Nanobody mutations against a RelE/ParE family toxin

The target is a RelE/ParE family toxin of a type II toxin-antitoxin system, from Trichonephila, and the sequence used may be one domain of it. The site is a mostly helical, highly charged surface, together with the nearby N-terminal strand.

Target sequence: MYTIVYAKTARDIFSNLCGRQKDHLELTKEKLVEDPYRHSKPLKGKDHKGVRSARFGRHRILLRVDQEMSQVTIVGGDDRGRVYLH

Starting binder, a 116-residue nanobody (VHH): QVQLQESGGGLVQAGGSLRLSCVASGRPISDDVMVWFRQAPGKERKFVAAIGRSLTSYAESVKGRFTISRDNAKNTVHLQMNSLKPEDTAVYYCHSREPDSTEGYWGKGTQVTVSS

Predicted complex (target, then binder):
Amino acid sequence: MYTIVYAKTARDIFSNLCGRQKDHLELTKEKLVEDPYRHSKPLKGKDHKGVRSARFGRHRILLRVDQEMSQVTIVGGDDRGRVYLH
Amino acid sequence: QVQLQESGGGLVQAGGSLRLSCVASGRPISDDVMVWFRQAPGKERKFVAAIGRSLTSYAESVKGRFTISRDNAKNTVHLQMNSLKPEDTAVYYCHSREPDSTEGYWGKGTQVTVSS
Repeated sequence: MYTIVYAKTARDIFSNLCGRQKDHLELTKEKLVEDPYRHSKPLKGKDHKGVRSARFGRHRILLRVDQEMSQVTIVGGDDRGRVYLH
Repeated sequence: QVQLQESGGGLVQAGGSLRLSCVASGRPISDDVMVWFRQAPGKERKFVAAIGRSLTSYAESVKGRFTISRDNAKNTVHLQMNSLKPEDTAVYYCHSREPDSTEGYWGKGTQVTVSS
């Protein structure tokens, strides 16, 4: 089981989601709690070493996994606020 | 901050049904993400089903057989388990987490045993 945290630079990346999109985000995070490798994919590109992506609707969670700490760190995402890939 | 108590487990023959309940106390869970996990002997704890305020999500192995629901008036979440198989044998845990929280709360678990 994994703990999920936000990187400091990513704390508010999903703050503008509506209730249904927020609901979908939170359900997706519970799958990452179980197994982040099963429920995410390596992000393509040489500059994204160790970054994985999980989809919820038209949005993505960008994350890193720390196996030793059993921790998933959310490092970015694609939302209306666009804090990383836009 | 919240205590979770599961019930409704037991011994059932394959093809049978059980209904699990998770009653919360300490605060309302109406805004929480509520999740059922299960753990078979010697195996990792696995996701079974989750319910947010309205959306639900299921592990592929239980789709069409299990239904998660919530009764906010009773501060309770249910898991209806139909067409049970021996591979559903596990301890079932209830889990709650507020949106945007890094912390969640676990129940003590309830044993489900499905005999062939």

Numbering is sequential along each chain and follows no antibody scheme. The site centres on target R20 to E34, where the hydrophobic L27 lies among D23, E26, E30 and K31. Nothing here is measured in a lab: every structure and every effect is a computed prediction. Each round mutates the best design so far, called the template, and is compared with it.

Round 1 pairs G52->H in CDR2 with T102->Q in CDR3. Against the template, the variant is predicted to bind more weakly. Binder G52 only grazes target D23 and L27, while binder T102 rests on target V5. The variant cannot be placed reliably, so its contacts are unknown and neither mutation can be singled out. Both are dropped.

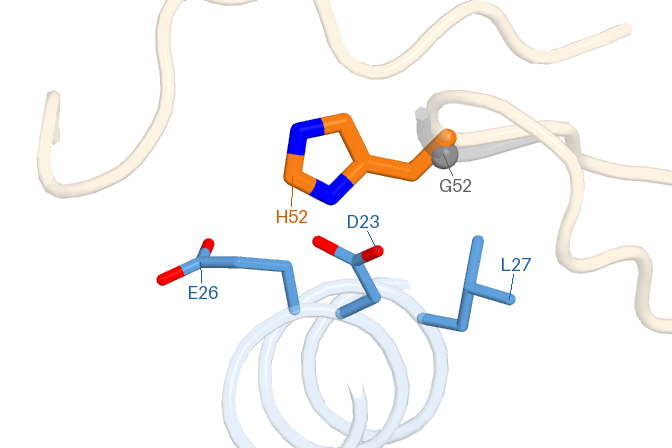
G52->H near target D23, E26 and L27, with the old side chain gray, the new one orange and target residues blue. These views use one predicted model apiece and draw its polar contacts as dashes; a bond that most other predictions lack is treated as absent in the text.

Round 2 introduces P99->I into CDR3, which sharply lowers predicted affinity. Binder P99 lies against target E26, and no dependable pose emerges with isoleucine. Proline restricts the backbone, so its replacement may loosen a loop shape that presents the neighbouring residues to the helix. The template keeps P99.

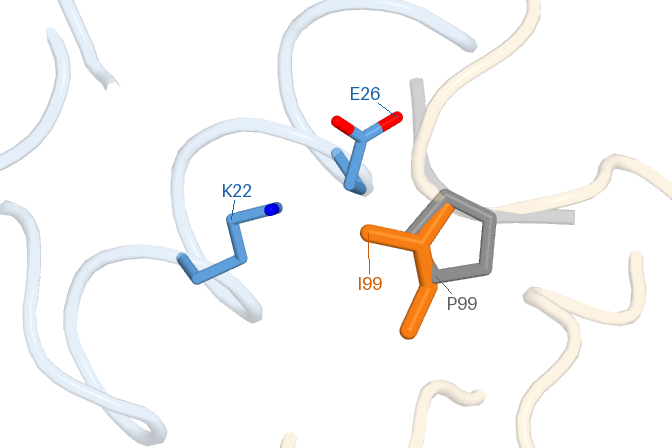
P99->I near target K22 and E26, with the variant laid onto the template's pose.

Round 3 tests V33->N in CDR1, and the predicted affinity shows a large decline from the template. Binder V33 sits against target E26 and E30, whereas the variant's placement is uncertain. Glutamate has a nonpolar stem below its charged tip, and valine plausibly suits that surface better than an amide that needs hydrogen-bond partners. V33 stays.

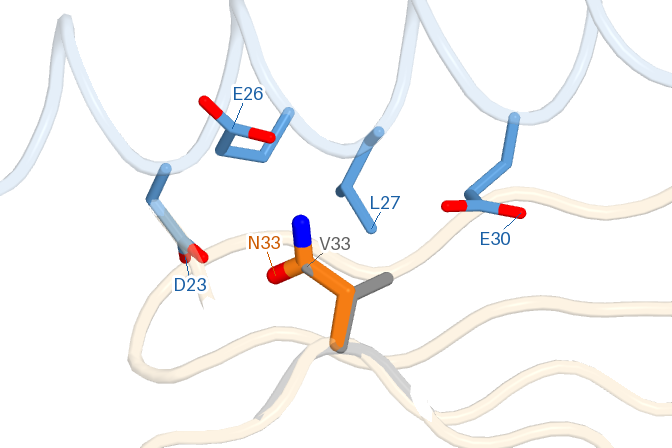
V33->N near target D23, E26, L27 and E30, with the variant laid onto the template's pose.

Round 4 makes D100->L in CDR3. Taken alone, this variant is expected to bind far less tightly than the template. Binder D100 forms a salt bridge with target K22 and a backbone hydrogen bond to target E26, despite sitting near that residue's like charge. The leucine variant has no trustworthy pose. Losing the salt bridge, or putting a greasy group among charges, may explain the result. The mutation is discarded.

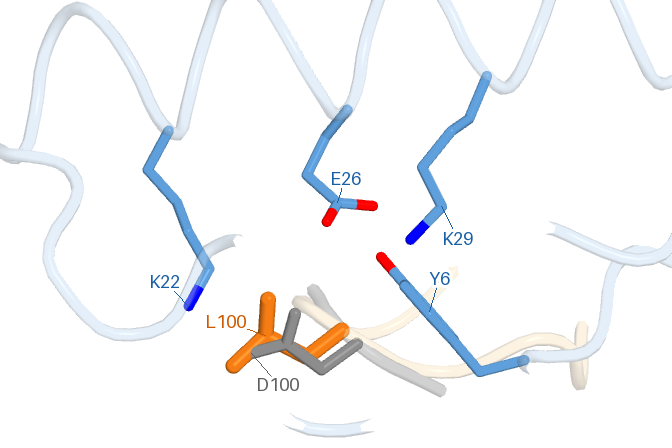
D100->L near target Y6, K22, E26 and K29, with the variant laid onto the template's pose.

Round 5 tries V35->W in CDR1. Should the binder carry it, affinity is predicted to fall steeply. Binder V35 touches target E30, and with tryptophan the complex is no longer modelled with confidence. The indole is probably too large for the space that valine fills. The template is unchanged.

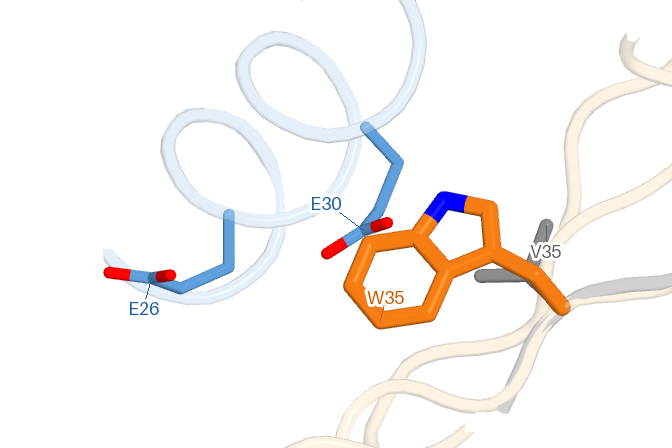
V35->W near target E26 and E30, with the variant laid onto the template's pose.

Round 6 combines A50->V and I51->F in CDR2. Set beside the template, the variant is predicted to bind much more weakly. Both original residues just brush target L27, and the new ones cannot be located with any assurance. Added bulk might crowd the interface or disturb the base of the loop, but either mutation could be responsible. Neither is kept.

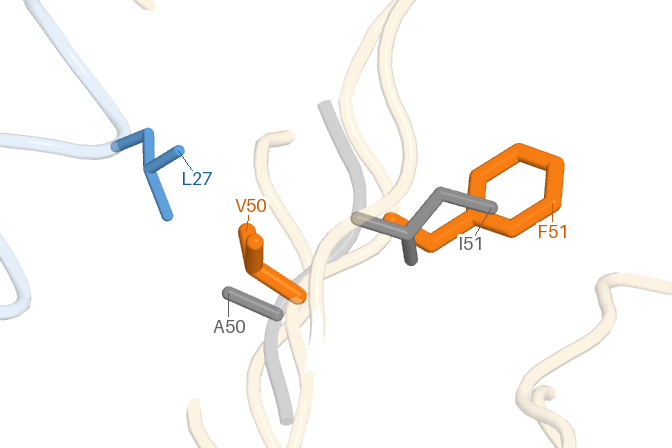
A50->V and I51->F near target L27.

Round 7 introduces G52->L into CDR2, which raises predicted affinity. Where glycine hardly reaches target D23 and L27, leucine settles against D23, E26 and L27. It appears to fill a gap and give the target's L27 a hydrophobic partner. Elsewhere, binder F47 gains contact with target E30, binder V33 leaves target E26, and binder R53 and S54 lose their backbone hydrogen bonds to target D23. The added packing seems to outweigh those losses, and this variant becomes the template.

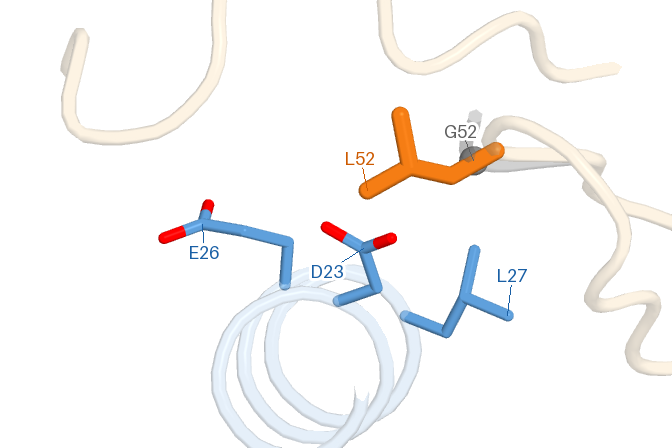
G52->L near target D23, E26 and L27.

Round 8 tests L52->G with P99->V, and the predicted affinity shows a decline from the template. Glycine gives up the close fit against target D23, E26 and L27, and valine leans on target K22 where proline meets E26. Binder V33 regains target E26, while binder R53 trades a salt bridge with target D23 for a backbone hydrogen bond. Reopening the gap at 52 is a likely cost, given round 7, although the valine may contribute too. Both mutations are dropped.

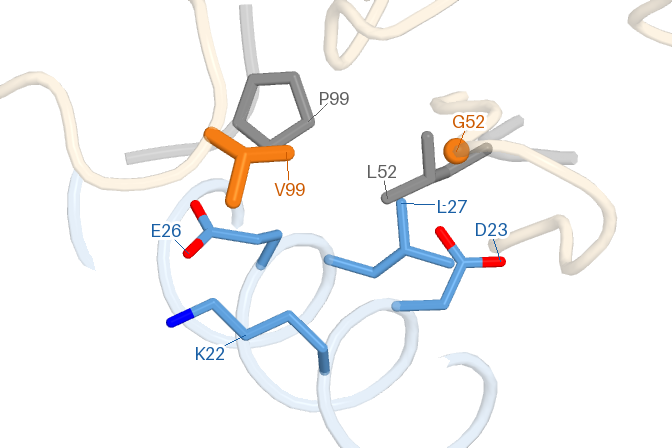
L52->G and P99->V near target K22, D23, E26 and L27.

Round 9 makes D100->R. By itself, this variant is expected to bind about as tightly as the template. The backbone hydrogen bond to target E26 survives, and the like-charge pairing with E26 disappears without evident benefit. In this template binder D100 has no salt bridge to target K22 to lose, which may be why the result differs from round 4. Arginine also keeps the position polar. D100 stays.

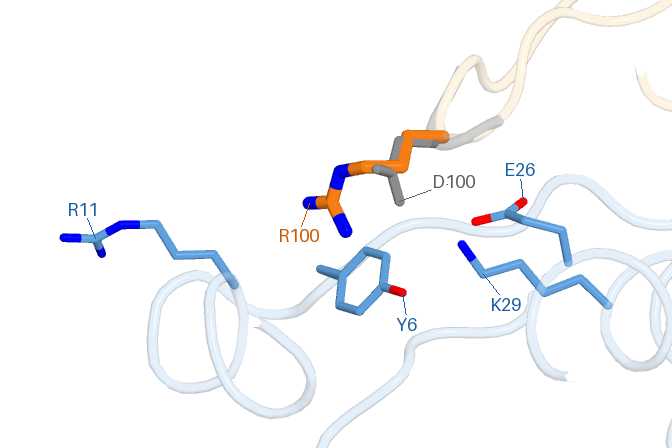
D100->R near target Y6, R11, E26 and K29.

Round 10 tries V35->L in CDR1 with L55->F in CDR2. If the binder carries both, its predicted affinity falls a long way. In the template, binder V35 meets target E30 and binder L55 lies across target R20, D23 and H24. The variant yields no reliable pose. Both mutations enlarge residues already in contact, so crowding is plausible at either site. Neither goes forward.

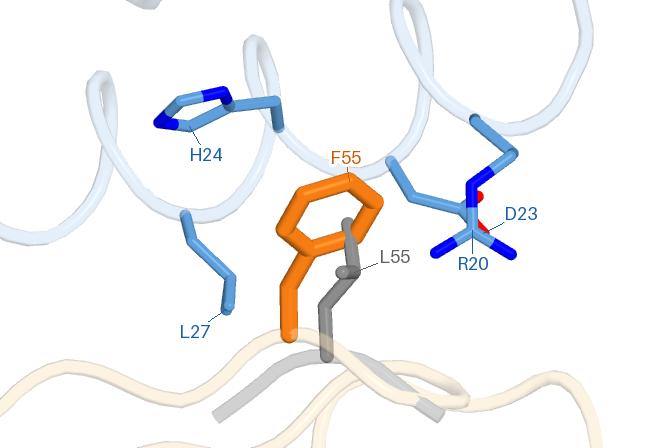
L55->F near target R20, D23, H24 and L27.

Round 11 pairs T56->K in CDR2 with R97->W in CDR3. Relative to the template, the variant is predicted to bind more weakly. Binder R97 forms salt bridges with target E26 and E30 and hydrogen-bonds to the E26 backbone, while binder T56 skims target L27. The variant adopts a different pose: W97 lies against target K8 and T9 and hydrogen-bonds to D12, and K56 lightly touches target I13, L17 and Q21. Losing the arginine may release the binder from the acidic patch, although the two mutations are not separated. The template stands.

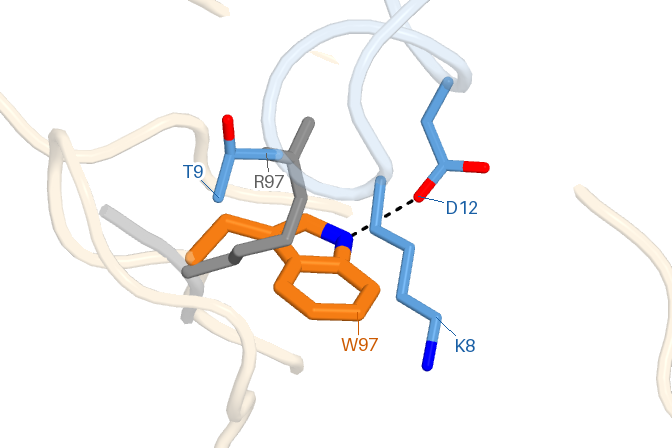
R97->W near target K8, T9 and D12, with the old binder laid onto the new pose.

Round 12 introduces L55->V and T102->N, which together raise predicted affinity. Valine keeps the contacts with target R20, D23 and H24 and adds L27. Binder T102 only grazes target I4 in this template, whereas asparagine fits against T3 and I4 and hydrogen-bonds to the I4 backbone, a natural role for an amide beside a strand. Binder S54 also gains a hydrogen bond to target R20. Either mutation could account for the gain, and both enter the template.

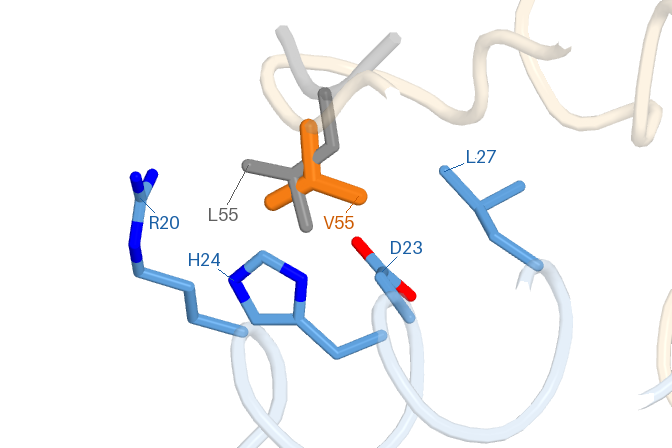
L55->V near target R20, D23, H24 and L27.

Round 13 tests V35->E with L52->F, and the computed affinity shows a large decline from the template. Binder V35 contacts target E30 and binder L52 contacts target D23, E26 and L27, but the variant's binding mode is unresolved. A glutamate facing E30 could be repelled, and a ring at 52 could fit poorly. Both are discarded.

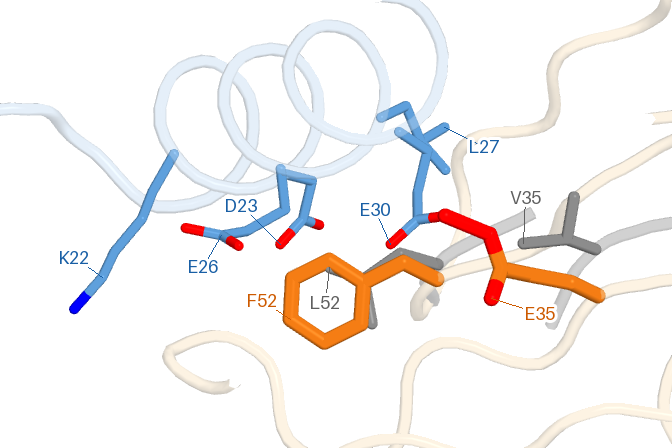
L52->F and V35->E near target K22, D23, E26, L27 and E30.

Round 14 makes L52->F. Taken alone, this variant is expected to bind far less tightly than the template. Phenylalanine touches the same target residues as leucine, D23, E26 and L27, so the contacts do not explain the loss. The space may suit a medium aliphatic side chain better than a rigid ring. This mutation is enough to give a loss like that of round 13, which leaves the cost of V35->E uncertain. L52 stays.

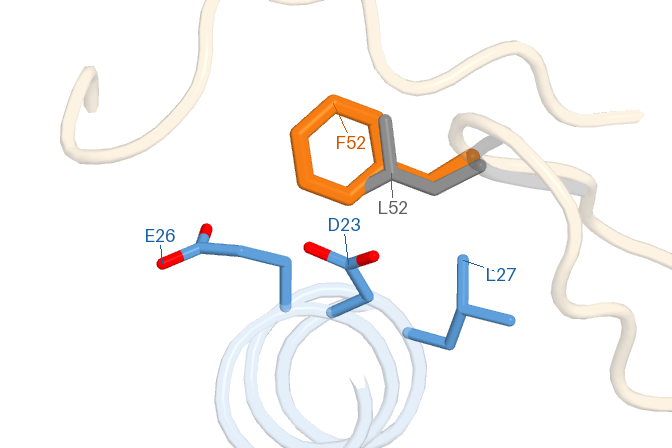
L52->F near target D23, E26 and L27.

Round 15 tries V35->A. Should the binder carry it, affinity is predicted to fall. Valine sits firmly against target E30, while alanine scarcely reaches it. Together with the tryptophan result, this suggests a space of roughly valine's size, which alanine underfills. The template keeps V35.

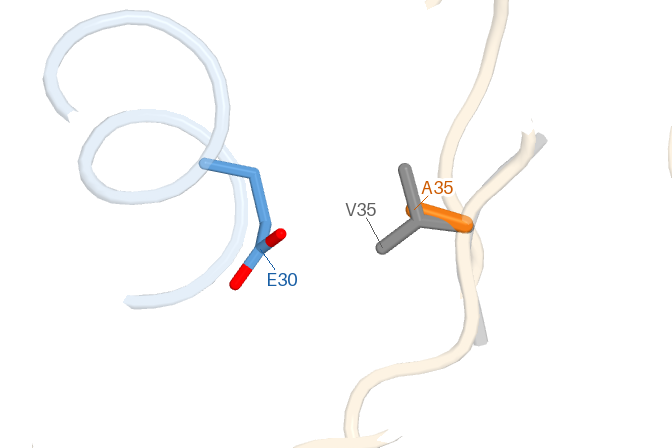
V35->A near target E30.

Round 16 combines R53->H in CDR2 with D100->Y. Against the template, the variant is predicted to bind more weakly. Histidine replaces the salt bridge to target D23 with a hydrogen bond and packing. Tyrosine keeps the backbone hydrogen bond to target E26 and rests against that residue, but forfeits the salt bridge that D100 makes with target K29 in this template. Binder P99 also loses its packing against target E26, as does binder N102 against target T3 and I4. Lost charge pairs and a looser CDR3 may both matter. Neither mutation is kept.

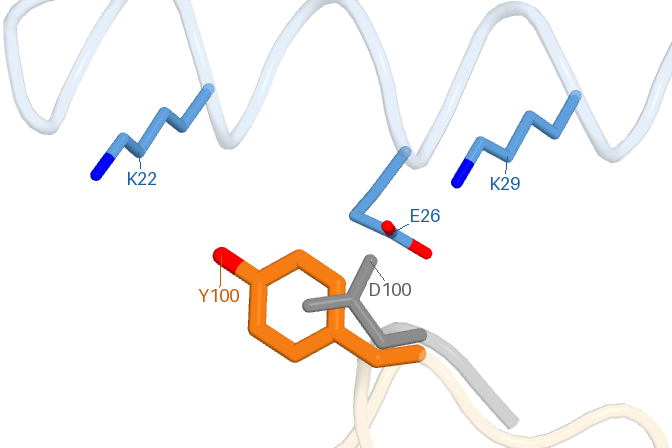
D100->Y near target K22, E26 and K29.

Round 17 introduces L52->G and N102->T, which together lower predicted affinity. Glycine again makes only glancing contact with target D23 and L27, and threonine sits on target V5, without the hydrogen bond to I4. Binder R53 and S54 recover their backbone hydrogen bonds to target D23, but lose the D23 salt bridge and the R20 hydrogen bond respectively. Binder V33 regains target E26, and binder F47 leaves target E30. The restored contacts apparently do not make up for those lost, and the template is unchanged.

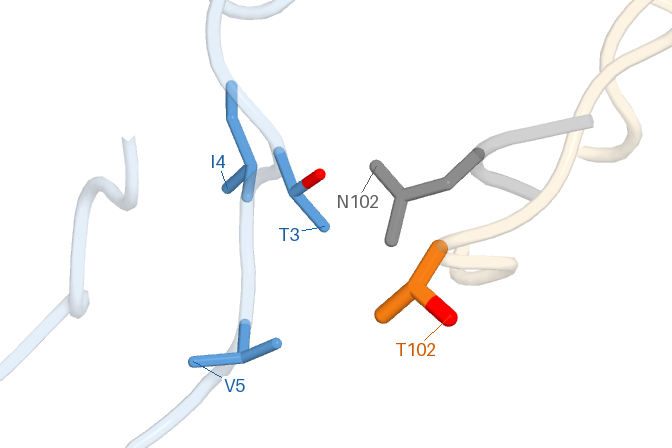
N102->T near target T3, I4 and V5.

Round 18 tests V55->R with D100->E, and the predicted affinity shows a large decline from the template. Like valine, arginine contacts target D23, H24 and L27, and it adds a hydrogen bond to H24, but it brings a positive charge close to target R20. Glutamate keeps the backbone hydrogen bond to target E26 but not the K29 salt bridge. Binder S54 loses its bond to R20, and binder N102 its packing against target I4. Repulsion and the missing salt bridge are both plausible causes. Both mutations are dropped.

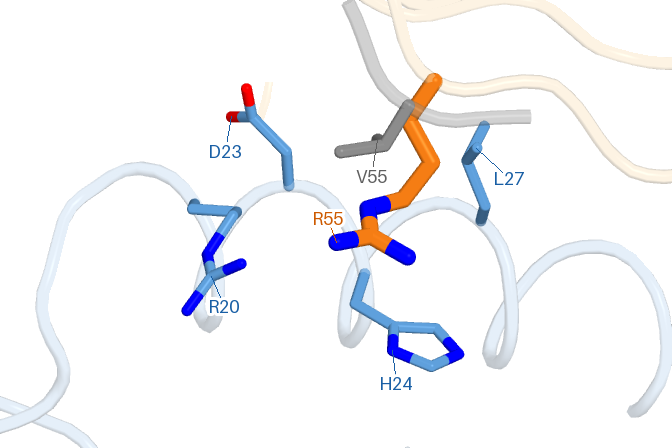
V55->R near target R20, D23, H24 and L27.

The best design overall comes from round 12 and carries G52->L, L55->V and T102->N. It is predicted to bind far better than the starting design, with moderate confidence in the modelled interface.

Final sequence: QVQLQESGGGLVQAGGSLRLSCVASGRPISDDVMVWFRQAPGKERKFVAAILRSVTSYAESVKGRFTISRDNAKNTVHLQMNSLKPEDTAVYYCHSREPDSNEGYWGKGTQVTVSS

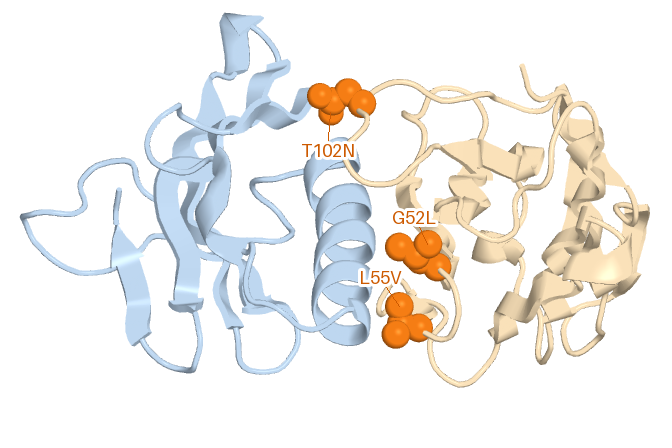
The final complex, with the target pale blue, the binder pale orange and the side chains from G52->L, L55->V and T102->N as orange spheres.

Against this target, the predictions favor closely fitted aliphatic side chains along the helix. Binder L52 covers target D23, E26 and L27 and is the only gain shown by a single mutation. Binder V33 and V35 sit against target E30, and P99 against target E26. Valine at binder 55 and asparagine at 102 are favored as a pair, one reaching target L27 and the other the backbone of the N-terminal strand. Framework aromatics complete the modelled surface, with F47 on target E30, K31 and E34 and with F37 and W106 on target M1, although none is varied.

Around that packing, the predictions favor keeping complementary charges: binder R97 with target E26 and E30, R53 with target D23, and D100 with target K29. The evidence for these pairings comes from double mutations, and position 100 accepts arginine in one template. The changes to avoid are a ring or a return to glycine at binder 52, a much larger or smaller residue at 35, asparagine at 33, loss of proline at 99 and leucine at 100. More tentatively, the predictions also disfavor added bulk at binder 50 and 51, and an aromatic or positively charged side chain at 55 beside target R20.